Researcher: The target is a CbrC family protein from Shewanella: MELPKFKYHPNPINTGSIVKSGEVCECCNKKRGFIYKGSMYTRHRPEYICPWCIANGEAREKFEIEFSSIMPAVIDPKNPISINCPDSAFEELLYRTPGFSSYQEIEWPNHCEDFCVFHGVATIGDIQKISKEEEERLYKTTWMDEGELRSCQNGNPEEELHYFFKFVCLKCGEIMLQVDPD

The starting design is a 74-residue minibinder: SVLYYIKLTRKYKKRANYLKRQVEKDKNDESGKDKVAEYRELVVELEALVSESLELAKEADIDVDFILDMVYNH

This is the structural model for those sequences.
Amino acid sequence: MELPKFKYHPNPINTGSIVKSGEVCECCNKKRGFIYKGSMYTRHRPEYICPWCIANGEAREKFEIEFSSIMPAVIDPKNPISINCPDSAFEELLYRTPGFSSYQEIEWPNHCEDFCVFHGVATIGDIQKISKEEEERLYKTTWMDEGELRSCQNGNPEEELHYFFKFVCLKCGEIMLQVDPD
Amino acid sequence: SVLYYIKLTRKYKKRANYLKRQVEKDKNDESGKDKVAEYRELVVELEALVSESLELAKEADIDVDFILDMVYNH
Repeated sequence: MELPKFKYHPNPINTGSIVKSGEVCECCNKKRGFIYKGSMYTRHRPEYICPWCIANGEAREKFEIEFSSIMPAVIDPKNPISINCPDSAFEELLYRTPGFSSYQEIEWPNHCEDFCVFHGVATIGDIQKISKEEEERLYKTTWMDEGELRSCQNGNPEEELHYFFKFVCLKCGEIMLQVDPD
Repeated sequence: SVLYYIKLTRKYKKRANYLKRQVEKDKNDESGKDKVAEYRELVVELEALVSESLELAKEADIDVDFILDMVYNH
């Protein structure tokens, strides 16, 4: 049985958000061989959800789940930031797209009025290829300065102290990085 | 919604905990003294933001005890 297609998360086995498992999906009560292993924001506490029930919206309907966060890394709760994406994009991302596991609460970035596509942990090559615009965004939105970024770009992957998650804008192809320190 | 405040509170709490660990790791490192001081100030700000997030949830008539359960027991 083919896995569902996810617009914002095309390779969820490779990212580790979907894993092989014999567990029963608490949504459809079937064993389809795969279970979601990412974040869940819900008033209920399901443990096992299959990717088919994510894609078809049944897990959202049954458990009122949101699978991801779109909140910026640094916000003022008195002045919430508006995200200029269509309502259908919010619904697709939050209700029908697998999230991912992280140490910090990582926001799902947007660019060109749509959410970016998640590709898992960035390689050193990905980190080296980011635009100057993206470097400046990292400096403004995280603790990183230029020295820290250059160190990550020149480092050995085994010596990195934290993960960069790779996202790519669907419209322009801009690489967006989210930093997940331990 | 309640999910908004759960996400917000959890984000501030986790970031503060990360910075606390960095302060503890580097507190005796003279070369990192200014960075440690900056992190301590950020921890104070983040902990204040946790409290503010919960107050905003309370003002929105959201069950703060539920938020705390979801943030600290999950």

How does it sit?

Modeller: All structures and outcomes here come from computation, not measurement. The binder's first helix lies along the target, running from target Tyr41 past Met71 and Glu105 to Asp182. Its second helix touches target Pro77 and Lys78, and its third reaches Arg43 and Arg45.

Researcher: What does valine 2 to isoleucine do?

Modeller: It ranks about the same, so the starting design remains the incumbent. Either side chain rests against target Arg43 from the tip of the first helix, and the extra carbon finds no new partner.

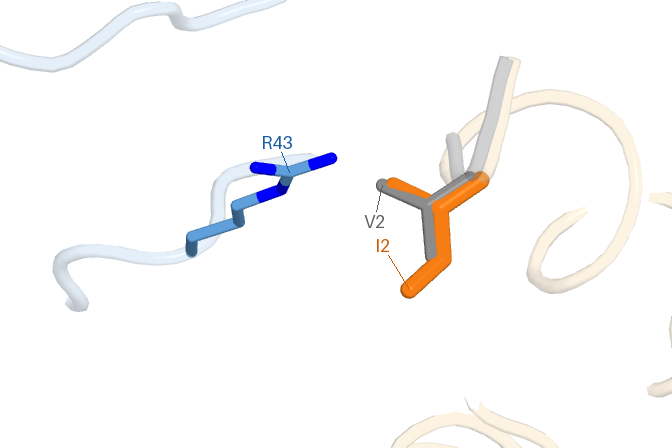
Valine 2 to isoleucine beside target Arg43, with the old side chain gray, the new one orange and target residues blue. Here and below, any dashes link polar atoms that lie close in one sampled model; the text counts only contacts that most of the models share.

Researcher: And valine 44 to lysine with histidine 74 to asparagine?

Modeller: The ranking holds level, and neither is kept. Position 44, in the second helix, makes no lasting target contact either way. The binder's terminal His74 touches and hydrogen-bonds to target Arg45, which asparagine does not. That bond may be dispensable, although binder Tyr39 gains contact with target Trp143 and could mask its loss.

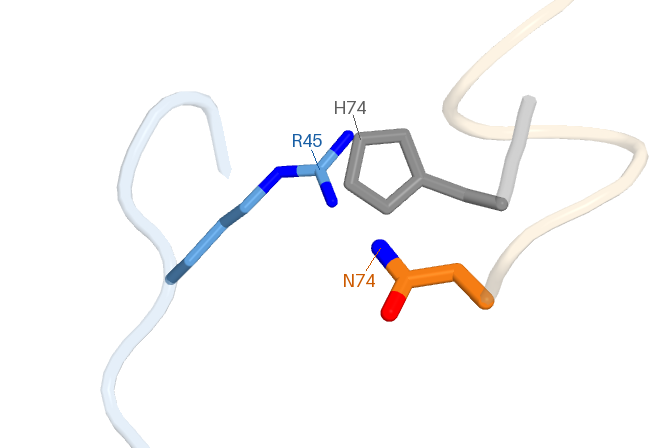
Histidine 74 to asparagine, with target Arg45.

Researcher: What about lysine 14 to glutamate?

Modeller: That variant ranks worse and is dropped. From the first helix, Lys14 forms a salt bridge with target Glu105 and hydrogen-bonds to the backbone of Tyr103. With glutamate, the binder cannot be placed reliably, plausibly because attraction to Glu105 becomes repulsion.

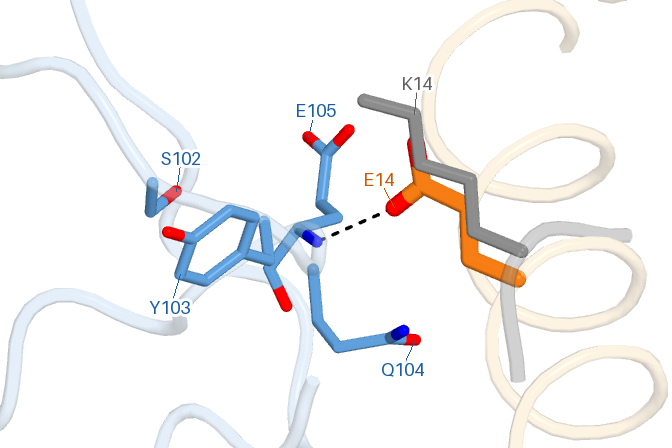
Lysine 14 to glutamate, with target Tyr103, Gln104 and Glu105.

Researcher: How does leucine 3 to phenylalanine fare?

Modeller: It ranks better and becomes the incumbent. Both side chains lie against target Tyr41, Thr42 and Glu66, but the broad ring probably covers that patch more fully. Binder Ile6 now reaches Tyr41 too, and binder Tyr18 meets target Trp143, while binder Val2 leaves target Arg43.

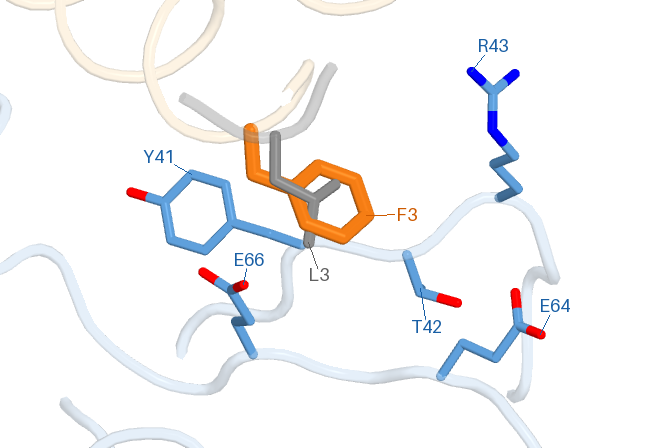
Leucine 3 to phenylalanine, with target Tyr41, Thr42 and Glu66.

Researcher: And lysine 11 to phenylalanine?

Modeller: This ranks better and is carried forward alongside Phe3. In the preceding design, Lys11, midway along the first helix, only leans on target Glu105. Phenylalanine keeps that contact and adds Met71 and Val74, nonpolar neighbours that likely suit a ring more than a charge. Binder Leu8 also settles against target Ala73 and Val74, and binder Tyr12 hydrogen-bonds to the Ala73 backbone.

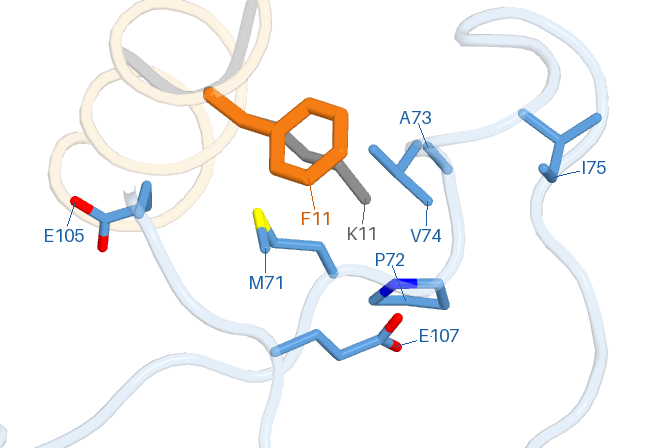
Lysine 11 to phenylalanine, with target Met71, Val74 and Glu105.

Researcher: What happens with leucine 8 to isoleucine plus lysine 35 to methionine?

Modeller: The pair ranks far worse, and the incumbent stands. Leu8 sits against target Ala73 and Val74, while Lys35, in the second helix, forms a salt bridge with target Asp145. The variant has no dependable placement. Isoleucine branches closer to the backbone and may fit poorly, and methionine cannot pair with a charge, but their effects cannot be separated here.

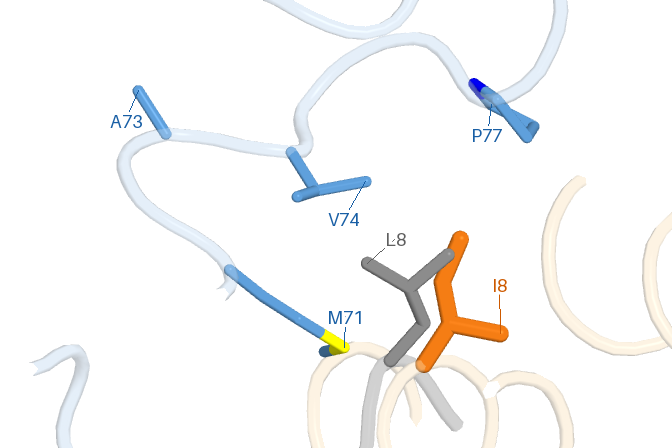
Leucine 8 to isoleucine, with target Ala73 and Val74.

Researcher: And glutamate 52 to isoleucine with phenylalanine 66 to tryptophan?

Modeller: Together they rank far worse and are discarded. Glu52, in the second helix, touches target Pro77 and Lys78, whereas isoleucine keeps only Pro77. In the third helix, either ring at position 66 lies against target Arg43. Binder Ile6 and Leu19 also lose touch with target Tyr41 and Trp143, respectively. Either substitution could be responsible.

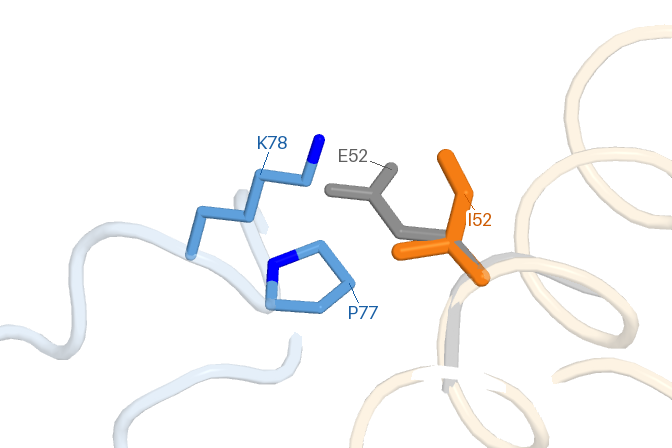
Glutamate 52 to isoleucine, with target Pro77 and Lys78.

Researcher: What does glutamate 47 to isoleucine do?

Modeller: It ranks far worse, so Glu47 stays. Neither residue at this second-helix position holds a target contact, leaving the result without a direct explanation. Binder Leu19 and Tyr39 come away from target Trp143, and binder Tyr12 from target Pro77, which suggests an indirect effect on how the helices sit.

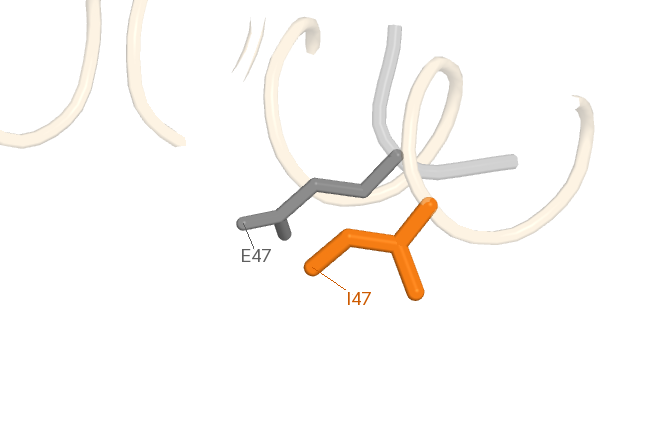
Glutamate 47 to isoleucine, with no target residue near enough to draw.

Researcher: How about valine 50 to threonine?

Modeller: The variant ranks far worse and is set aside. Position 50, also in the second helix, has no regular target partner before or after. Yet the binder shifts, and its Leu8 and Tyr12 both lose target Ala73. Trading a methyl for a hydroxyl might disturb the binder's own packing, though the contacts cannot establish that.

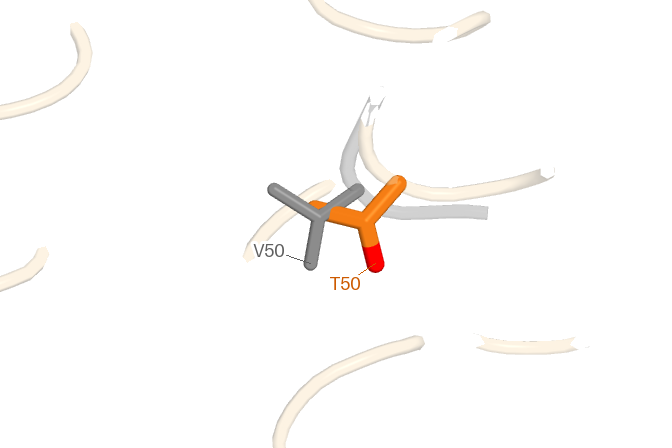
Valine 50 to threonine, with no target residue in drawing range.

Researcher: And lysine 35 to leucine?

Modeller: Far worse is how it ranks, so the lysine is retained. The salt bridge to target Asp145 disappears, leucine finds no replacement partner, and the binder moves, pulling its Phe3 off target Glu66. Since the methionine variant also removed this charge, I infer that the bridge helps hold the binder in position.

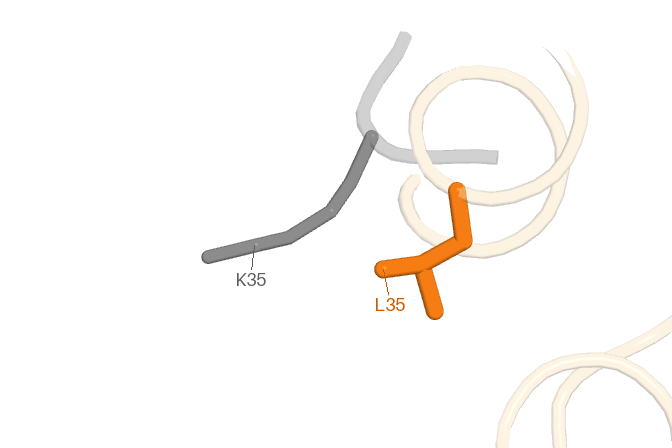
Lysine 35 to leucine, with the earlier binder overlaid on the variant's pose and no target residue near enough to draw.

Researcher: What about lysine 7 to glutamine?

Modeller: It ranks far worse, leaving the incumbent in place. From the first helix, Lys7 runs along target Tyr41, Ser69 and Met71, forms a salt bridge with Glu66 and hydrogen-bonds to the Ser68 backbone. With glutamine, the binder's position becomes uncertain. A shorter, neutral side chain probably cannot serve all those roles.

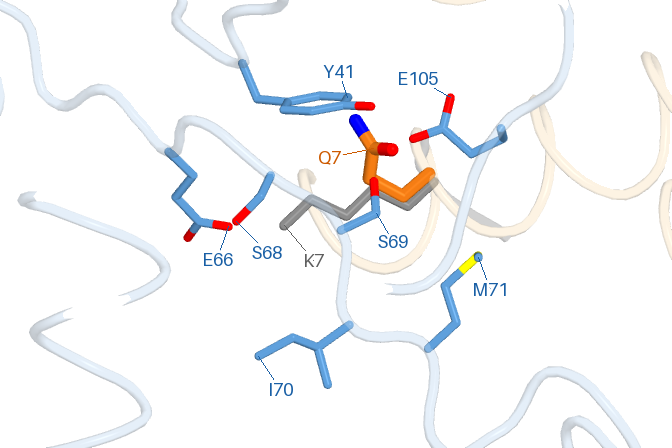
Lysine 7 to glutamine, overlaid on the earlier design's pose, with target Tyr41, Glu66, Ser68, Ser69 and Met71.

Researcher: And tyrosine 4 to valine?

Modeller: This substitution ranks far worse and is not adopted. In the incumbent, Tyr4 extends from the first helix to target Pro72 and Ala73, while valine makes no consistent contact. The binder shifts, and its Leu8 loses target Ala73 and Val74. The large ring seems to brace the helix against this loop.

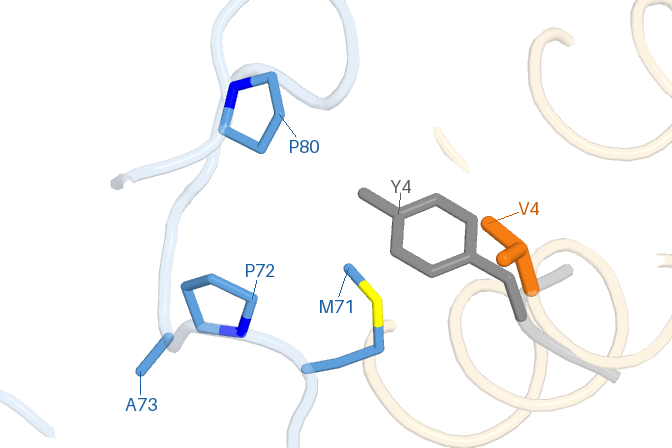
Tyrosine 4 to valine, with target Pro72 and Ala73.

Researcher: What comes of glutamate 24 to alanine with serine 51 to aspartate?

Modeller: The pair ranks better, and both enter the incumbent. Position 24 is in the first helix and 51 in the second, and neither maintains a target contact before or after. Binder Arg15 gains a hydrogen bond to the backbone of target Thr141, but the contacts do not show why, and neither substitution can be credited alone.

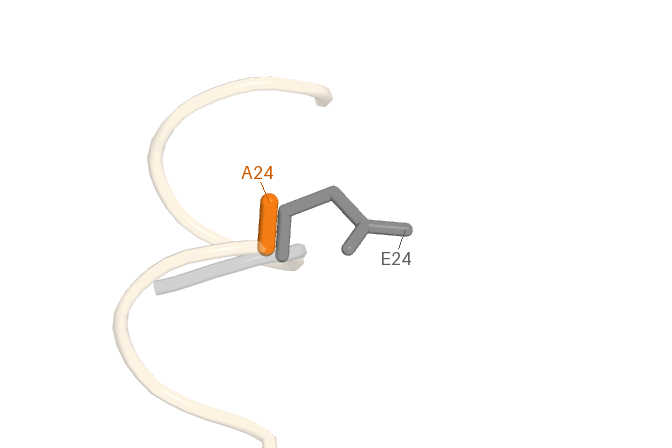
Glutamate 24 to alanine, with no target residue close enough to show.

Researcher: And glutamate 52 to isoleucine by itself?

Modeller: It ranks far worse, so Glu52 remains. Isoleucine now holds neither target Pro77 nor Lys78, and binder Leu8 slips off target Ala73 and Val74. Removing a negative charge near target Asp76 might seem helpful, but glutamate's reach and its charge beside Lys78 apparently matter more. This substitution could also account for the earlier result with Trp66.

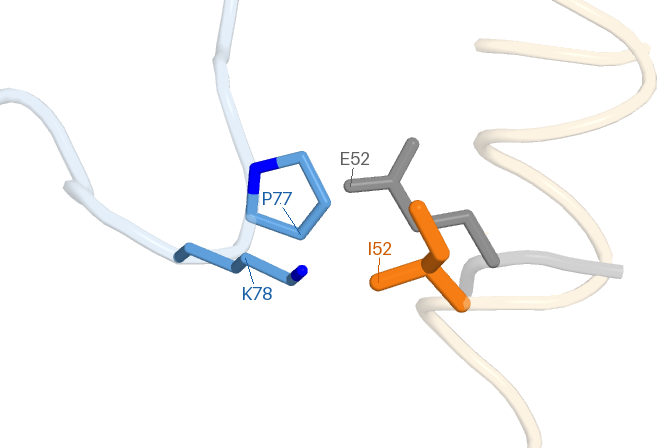
Glutamate 52 to isoleucine, with target Pro77 and Lys78.

Researcher: How does phenylalanine 3 to lysine fare?

Modeller: It ranks far worse and is rejected. The ring covers target Tyr41, Thr42 and Glu66, and with lysine no trustworthy arrangement emerges. Despite the nearby glutamate, this site appears to prefer nonpolar bulk, consistent with phenylalanine outranking leucine.

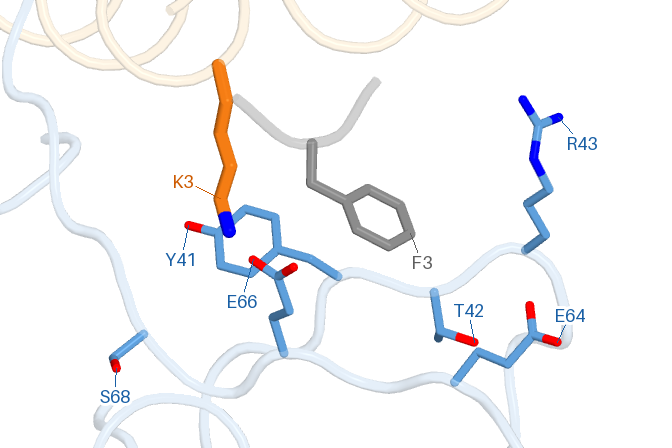
Phenylalanine 3 to lysine, overlaid on the earlier design's pose, with target Tyr41, Thr42 and Glu66.

Researcher: Which design is best overall?

Modeller: The one carrying leucine 3 to phenylalanine, lysine 11 to phenylalanine, glutamate 24 to alanine and serine 51 to aspartate. It ranks far better than the start, and its interface is predicted with confidence.

Its sequence is: SVFYYIKLTRFYKKRANYLKRQVAKDKNDESGKDKVAEYRELVVELEALVDESLELAKEADIDVDFILDMVYNH

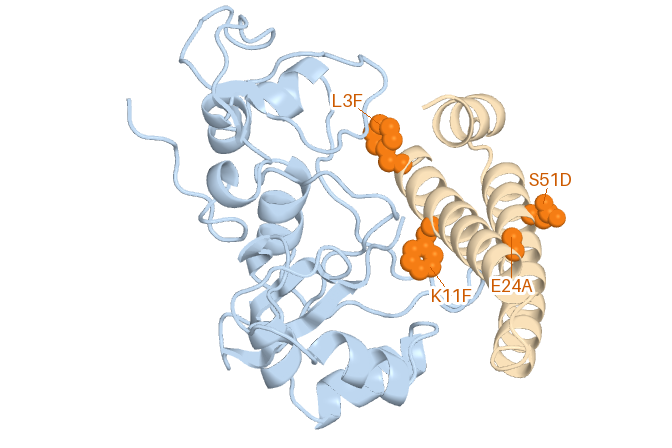
The final complex, with the target pale blue, the binder pale orange and side chains that differ from the start as orange spheres.

Researcher: So what does this target want from a binder?

Modeller: The predictions favor a first helix with aromatic rings at position 3 against target Tyr41, at 4 against Pro72, and at 11 against Met71 and Val74, with binder Leu8 filling in between. They favor lysines at binder positions 7, 14 and 35, near target Glu66, Glu105 and Asp145 respectively, and glutamate at 52 beside target Pro77 and Lys78.

They argue against neutralizing Lys7 or Lys35, reversing the charge of Lys14, putting lysine at 3, or replacing Tyr4 or Glu52 with a short, branched side chain. They also favor keeping the binder's Glu47 and Val50, a reminder that residues away from the target are not automatically free to change.